Client: How does a nanobody grip a site that mixes exposed strand backbone, greasy leucines, charges of both signs and glycine-rich loops? The target is a Cupin 2 conserved barrel domain protein from Aminobacteriaceae.

Target: MIICKDRQQKLKKDNPAGGTGSLHCLYAIPKGEGFSGSSFSMIGTMTLEPGASIGAHLHENDEECFVILSGEGLYEENDGTLHKVCAGDVTLTFRGERHGLSNTGKEPLVFIAMIVQ

Starting nanobody: QVQLQESGGGLVAAGGSLRLSCAASGNISNILMMGWYRQAPGKERELVASIYPRGATYYADSVKGRFTISRDNAKNTVYLAMASLKPEDTAVYYCAAMEDNLDVIRRGDPSQYNYWGQGTQVTVSS

This is the structural model for those sequences.
């Protein structure tokens, strides 16, 4: 199956998970619109503008992966520590863990987000 | 070197508001984040809020929805607007700044902050 970019859904989330500013989402699979029998519950290309952030939040019953495509930021791990991330970095958040992401750089922070159940 | 100067503390009735200011001077080019800590008598310093140069913010759970951190980069000044103040907000409030030289960062670890103001007293009467 191929989901062409031109058919993906755009959404702007303000203060995502209690963060700052806006998250711009381009969903291949919007949350809750997964295919029958598939573990993929969300796939999207995400953009945080400079100064925007996703607040730290819990993944109780799913796992999330970020693949950083461009820009730089601070990633909050489950223990509350912050780590610099840049293009090429991959983050994993397992069931029962918390994470967050802040764009502390000058350029848009662009990443792929995937949730599996 | 960076020097931090707080102002705006004082006595206020419960439910009232105050605005703290922290003026930064010196070479601020390598600052990762600035924040406000507070220390009540007999307690350790605790993080209240922090802000990055581009405006991303963090708040401790005890102050979310009541306090707002902001910055004016032209003046190199960080503000803490405090609303709906409670007697438990009574503390000395410290401005702090962290250099951008660590691989693992802990917002709530005072030992990671390189520069501190002298503190300003906030007293909330019941």
């Amino acid at each position: 199956m191929i989901i062409c970019k031109d058919r993906q859904q755009k959404l702007k989330k303000d203060n995502p998970a209690g963060g700052t500013g806006s998250l711009h989402c381009l969903y291949a699979i919007p949350k809750g619109e997964g295919f029958s029998g598939s573990s993929f519950s969300m796939i999207g290309t995400m953009t945080l503008e400079p100064g925007a952030s996703i607040g730290a939040h819990l993944h109780e019953n799913d796992e999330e992966c970020f693949v950083i495509l461009s820009g730089e930021g601070l990633y909050e791990e489950n223990d509350g520590t912050l780590h610099k991330v840049c293009a090429g970095d991959v983050t994993l958040t397992f069931r029962g863990e918390r994470h967050g992401l802040s764009n502390t750089g000058k350029e848009p922070l662009v990443f792929i987000a995937m949730i599996v159940q | 070197q960076v020097q931090l100067q707080e102002s705006g503390g004082g006595l206020v009735a419960a439910g009232g508001s105050l605005r703290l200011s922290c003026a930064a001077s010196g070479n601020i080019s390598n600052i990762l984040m600035m924040g406000w800590y507070r220390q009540a008598p007999g307690k350790e310093r605790e993080l209240v809020a922090s802000i990055y140069p581009r405006g991303a913010t963090y708040y401790a759970d005890s102050v979310k929805g009541r306090f707002t951190i902001s910055r004016d980069n032209a003046k190199n000044t960080v503000y803490l607007a405090m609303a709906s103040l409670k007697p438990e907000d009574t503390a000395v409030y410290y401005c702090a700044a962290m250099e951008d030289n660590l691989d693992v960062i802990r917002r709530g670890d005072p030992s990671q902050y390189n520069y501190w103001g002298q503190g300003t007293q906030v007293t909330v009467s019941s």

Consultant: It must repay every polar group it strips of water with a suitable partner. All structures and binding outcomes here are computational estimates, and none has been measured. Numbering runs sequentially along each chain, without an antibody scheme.

Client: Would the binder mutation Arg106→Tyr, in CDR3, hurt its grip?

Consultant: Yes, predicted binding weakens sharply. Arg106 rests against target Thr81, and the variant has no reliable pose. Perhaps a rigid ring fits poorly where a flexible chain lies.

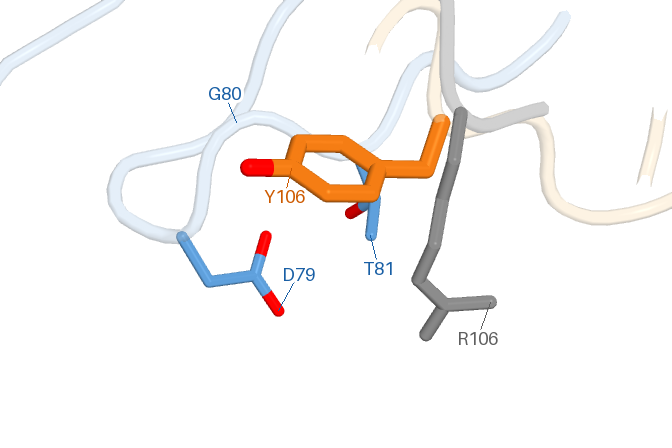
Arg106→Tyr near target Asp79, Gly80 and Thr81, with the old side chain gray, the new one orange and target residues blue. The close-ups each come from a single predicted structure, whose polar contacts are dashed; the description keeps to bonds found in a majority of the models.

Client: Is it a worse binder after Asp100→Ile, also in CDR3?

Consultant: Yes, it is predicted to bind far worse. Asp100 forms a salt bridge with target Lys84, which uncharged isoleucine cannot replace, and no convincing complex emerges.

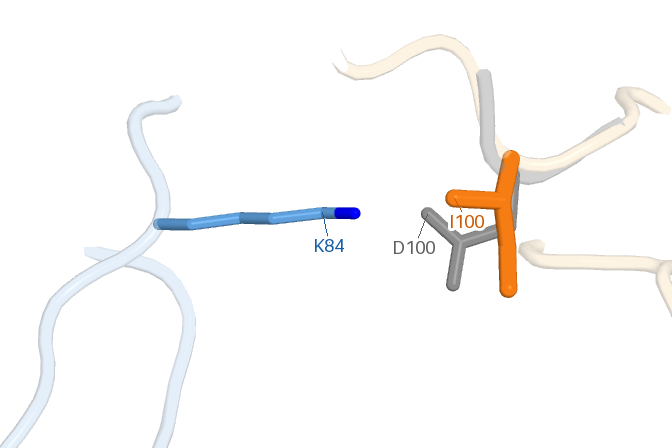
Asp100→Ile, overlaid on the earlier pose, beside target Lys84.

Client: Would Arg107→Thr likely compromise the hold?

Consultant: Yes, severely, by prediction. This CDR3 arginine pairs with target Glu76 and lies against target Leu82. Short, neutral threonine probably cannot do both jobs, and the variant's placement is uncertain.

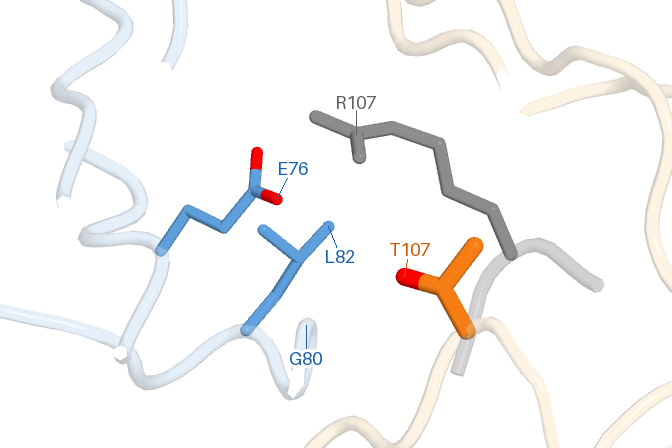
Arg107→Thr with target Glu76, Gly80 and Leu82.

Client: Does a variant with Val104→Ser and Arg107→Ser bind less well?

Consultant: Yes, far less well in the model. Val104, in CDR3, sits against target Thr81 and His83, so this step removes nonpolar bulk along with the arginine's salt bridge. No dependable pose remains, and the two effects cannot be separated.

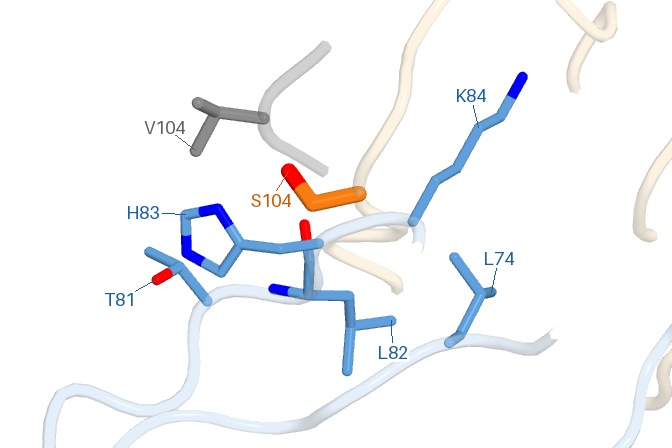
Val104→Ser, overlaid on the earlier pose, near target Thr81, Leu82 and His83.

Client: Would Thr57→Ala, in CDR2, hurt the grip?

Consultant: No, predicted binding holds steady. The side-chain hydrogen bond to target Thr20 goes while the backbone one survives, suggesting the hydroxyl adds little. The mutation is not kept.

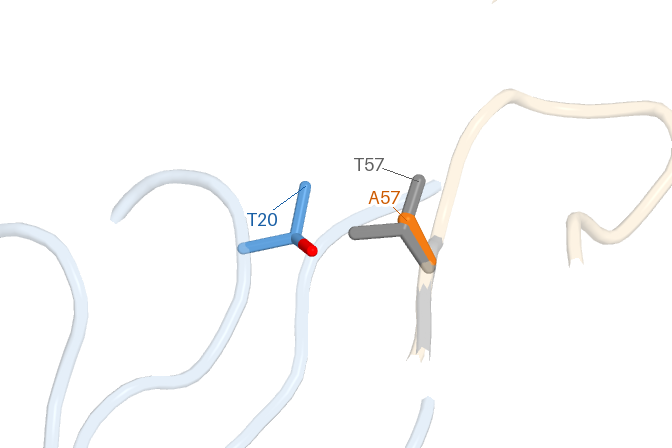
Thr57→Ala beside target Thr20.

Client: Is it a worse binder after Val104→Ala alone?

Consultant: Yes, it is expected to bind far worse. The variant cannot be placed reliably. Alanine is nonpolar too, so valine's bulk against target Thr81 and His83 seems to matter.

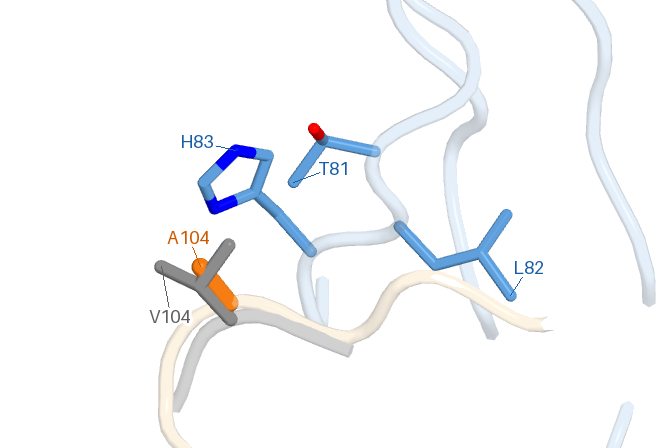
Val104→Ala with target Thr81, Leu82 and His83.

Client: Would Gly55→Arg with Arg106→Leu compromise the hold?

Consultant: Yes, the computed hold is far weaker. Binder Gly55, in CDR2, grazes target Thr20 and Gly51, while Arg106 meets target Thr81. No clear pose remains. Both replacements of Arg106 fare badly, though the new arginine may contribute here.

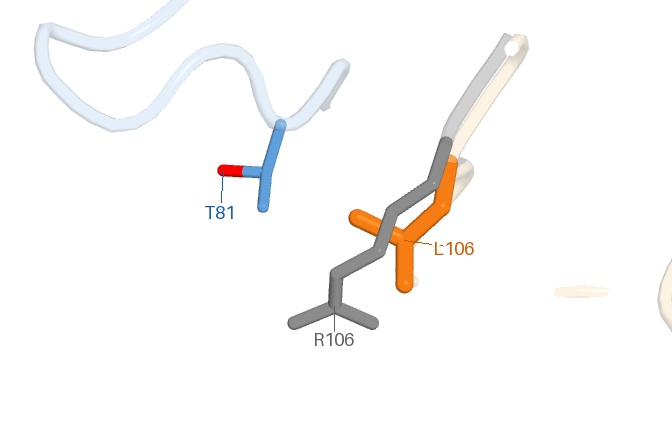
Arg106→Leu beside target Thr81.

Client: Does the Met33→Thr variant, in CDR1, bind less well?

Consultant: Yes, predicted binding falls steeply. Met33 only brushes target Leu82, so contacts do not explain the loss of a reliable pose. It might support the binder's own loops. The starting design remains the parent sequence.

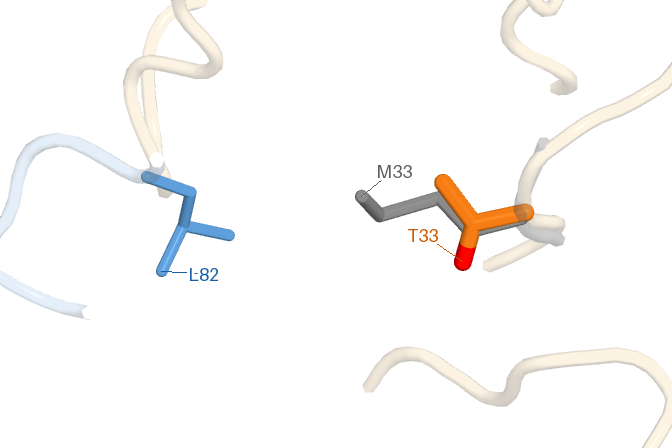
Met33→Thr near target Leu82.

Client: Would Tyr52→Leu in CDR2 with Asp103→Thr in CDR3 hurt the grip?

Consultant: No, the predicted grip improves, and both join the parent sequence. Leu52 keeps tyrosine's contact with target Leu74 but loses target Thr104. Where Asp103 skims target Leu82 and His83, Thr103 makes a backbone-to-backbone hydrogen bond with target Lys84, a pairing that suits an exposed strand.

Elsewhere, binder Leu32 meets target Leu74, Arg107 bonds to the backbone of target Gly80, and Arg54 shifts from target Lys106 to Gly51. Binder Ala56 and Thr57 lose their backbone hydrogen bonds. Neither mutation can take sole credit.

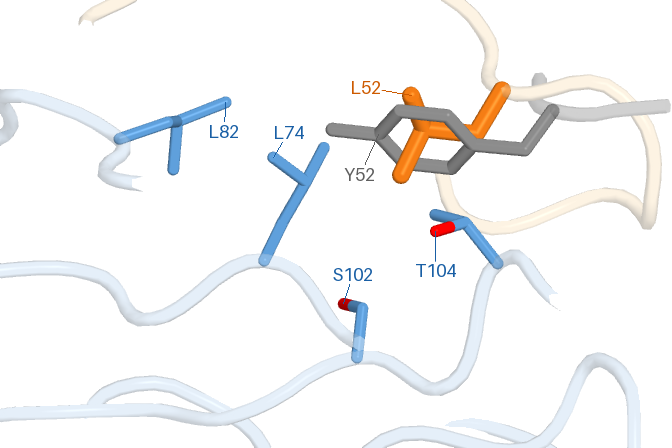
Tyr52→Leu among target Leu74, Leu82, Ser102 and Thr104.

Client: Is it a worse binder than that parent sequence after Leu32→Ile and Ile105→Thr?

Consultant: Yes, far worse, by prediction. Both original residues touch target Leu74, and Ile105 also lies on target Leu82 and pairs with its backbone. The variant has no trustworthy pose. Altered branching in CDR1 or a hydroxyl on this greasy patch could be responsible.

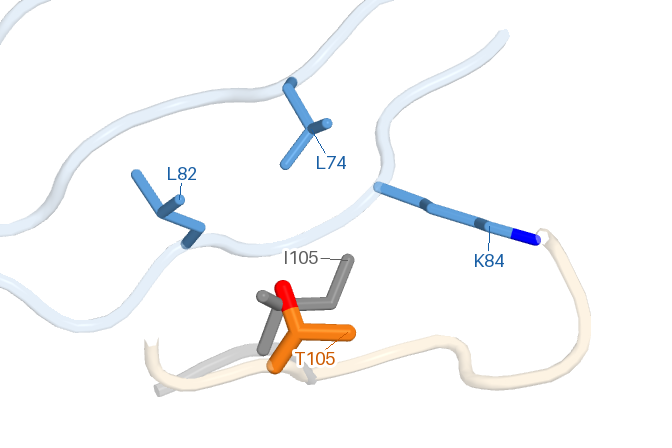
Ile105→Thr with target Leu74, Leu82 and Lys84.

Client: Would Arg54→His with Gly55→Leu, both in CDR2, compromise the hold?

Consultant: Unlikely; the modelled hold stays about the same, and neither is kept. His54 retains contact with target Gly51 and adds a hydrogen bond to target Ser102. However, Leu55 finds no steady partner and binder Leu32 leaves target Leu74, so the changes may cancel.

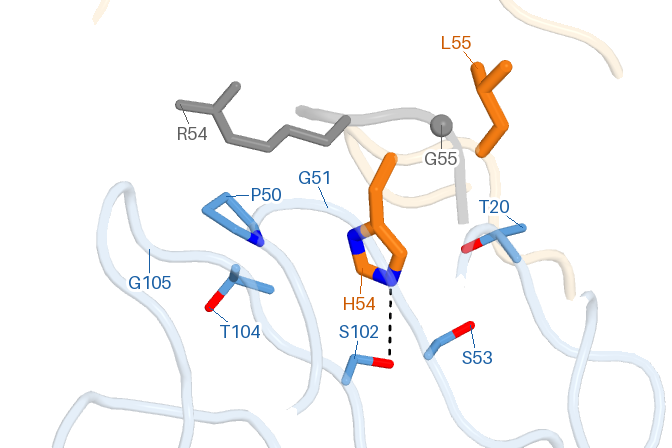
Arg54→His and Gly55→Leu near target Thr20, Gly51 and Ser102.

Client: Does a variant with Ala56→Leu and Thr57→Ala bind less well?

Consultant: No, it is predicted to bind better, and both are carried forward. Binder Ala56 lightly touches target Thr20, Ser53 and Ser102, and leucine extends that reach to Gly18 and Gly19. Position 57 has no lasting contact before or after, and binder Leu32 loses target Leu74. Leucine may fill spare space, but such faint contacts explain little.

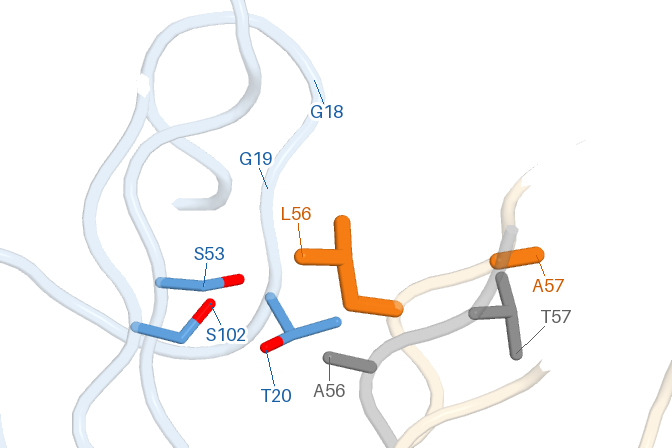
Ala56→Leu and Thr57→Ala near target Gly18, Gly19, Thr20, Ser53 and Ser102.

Client: Would Asp100→Gly with Leu102→Asn, in CDR3, hurt the grip?

Consultant: Yes, it would weaken predicted binding. Leu102 hardly reaches target Lys84, whereas both new residues make backbone hydrogen bonds to it. These apparently fail to compensate for Asp100's lost salt bridge.

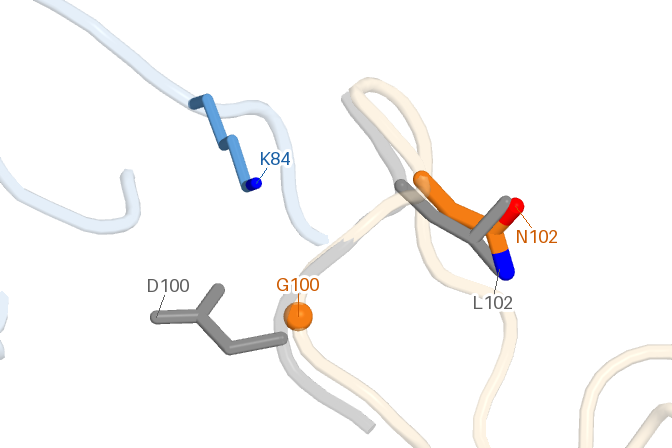
Asp100→Gly and Leu102→Asn beside target Lys84.

Client: Is it a worse binder after Arg54→Gly?

Consultant: No, computed binding improves, and glycine enters the parent sequence. Arginine leans on target Gly51, while glycine merely skims it and Thr20. Binder Tyr58 now meets target Leu82, and Arg107 settles against target Gly80. Removing a long side chain may let the loops seat better.

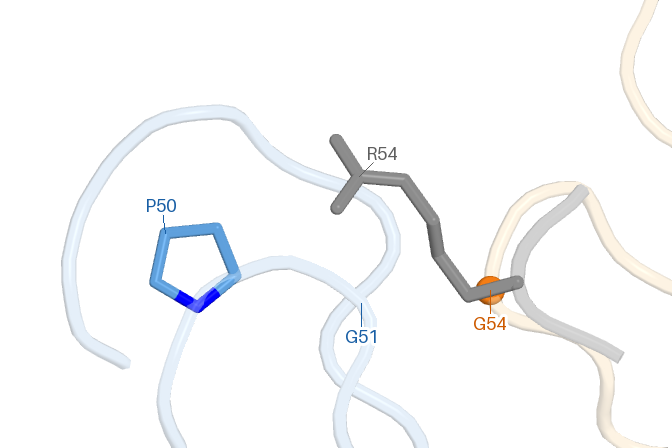
Arg54→Gly near target Pro50 and Gly51.

Client: Would Gly54→Glu likely compromise the hold?

Consultant: Yes, the predicted hold loosens, so glycine stays. Glutamate contacts target Gly51 and hydrogen-bonds to target Ser102, but binder Leu32, Tyr58 and Ile105 lose their packing with target Thr104, Leu82 and Leu74, respectively. The local gain seems to cost a better overall fit.

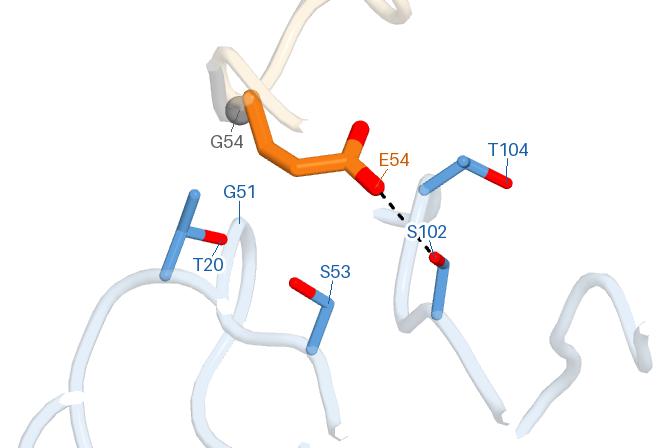
Gly54→Glu with target Gly51, Ser102 and Thr104.

Client: Does a variant with Tyr58→Gln and Asp100→Leu bind less well?

Consultant: Yes, far less well in the model. Gln58, in CDR2, gives up target Leu82, and Leu100 only grazes target Lys84, with no salt bridge. Binder Leu52 and Arg107 also lose packing with target Leu74 and Gly80, respectively. Every variant lacking Asp100 fares worse, which suggests its charge matters, although this step does not isolate it.

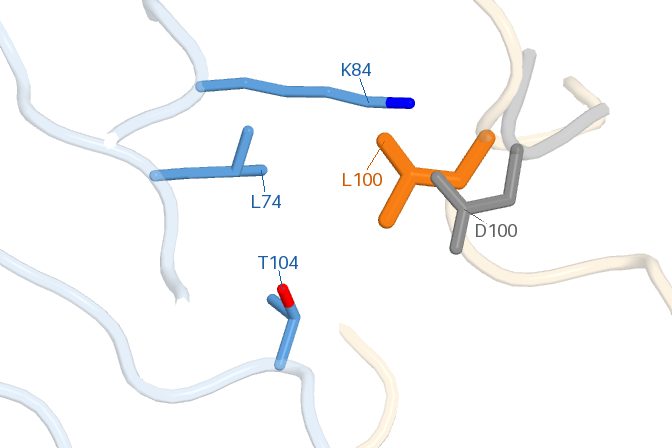
Asp100→Leu with target Leu74, Lys84 and Thr104.

Client: Would Leu56→Tyr hurt the grip?

Consultant: No, the predicted grip improves, and tyrosine is kept. In the parent sequence, Leu56 rests on target Ser53. Tyrosine covers the target's Gly19, Ser53 and Gly55 and hydrogen-bonds to the backbone of the target's Ala56. A flat ring with a polar tip plausibly suits backbone left exposed by glycines. The gain comes despite lost packing of binder Tyr58, Ile105 and Arg107 against target Leu82, Leu74 and Gly80, respectively.

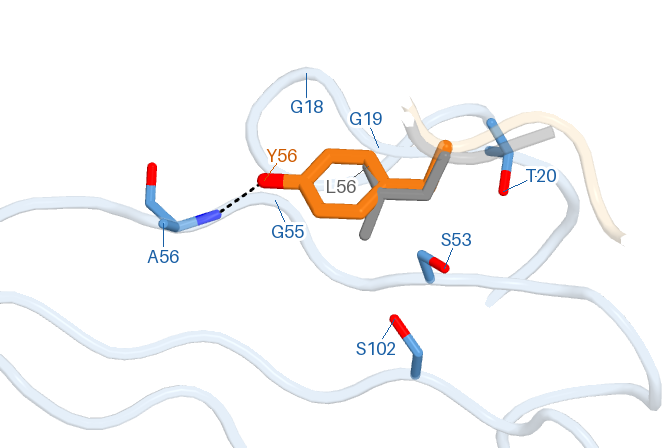
Leu56→Tyr among target Gly19, Ser53, Gly55 and Ala56.

Client: Which design is best overall?

Consultant: That one, with far better predicted binding than the start and a confidently modelled interface. It carries Tyr52→Leu, Arg54→Gly, Ala56→Tyr, Thr57→Ala and Asp103→Thr.

Final nanobody: QVQLQESGGGLVAAGGSLRLSCAASGNISNILMMGWYRQAPGKERELVASILPGGYAYYADSVKGRFTISRDNAKNTVYLAMASLKPEDTAVYYCAAMEDNLTVIRRGDPSQYNYWGQGTQVTVSS

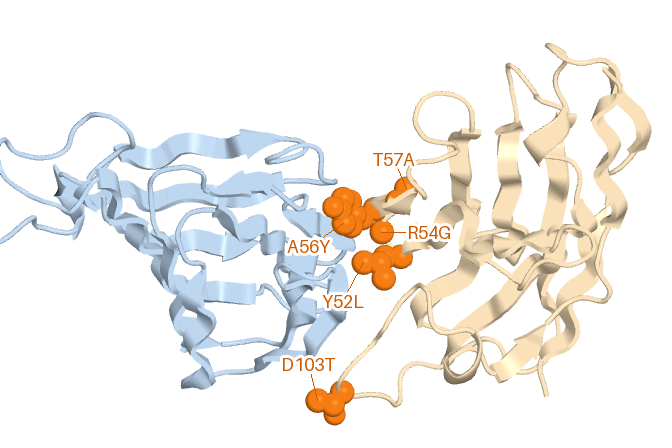
The whole final complex, with the target pale blue, the binder pale orange and side chains that differ from the start as orange spheres.

Client: So what does this target want from a binder?

Consultant: The predictions favor a CDR3 that pairs with the target's strand, the backbones of Thr103 and Ile105 bonding to target Lys84 and Leu82. Around that pairing they favor an acid at binder position 100 for target Lys84 and arginine at 107 for target Glu76. Nonpolar bulk belongs at binder Val104, Ile105, Leu52 and Leu32, against target His83, Leu82, Leu74 and Thr104, respectively. In CDR2, they prefer glycine at 54 and a hydrogen-bonding aromatic at 56.

They argue against removing either salt bridge, shrinking Val104, or casually replacing binder Met33 and Arg106, whose modest contacts may understate their roles. They also discourage chasing an extra hydrogen bond without checking what the rest of the interface gives up.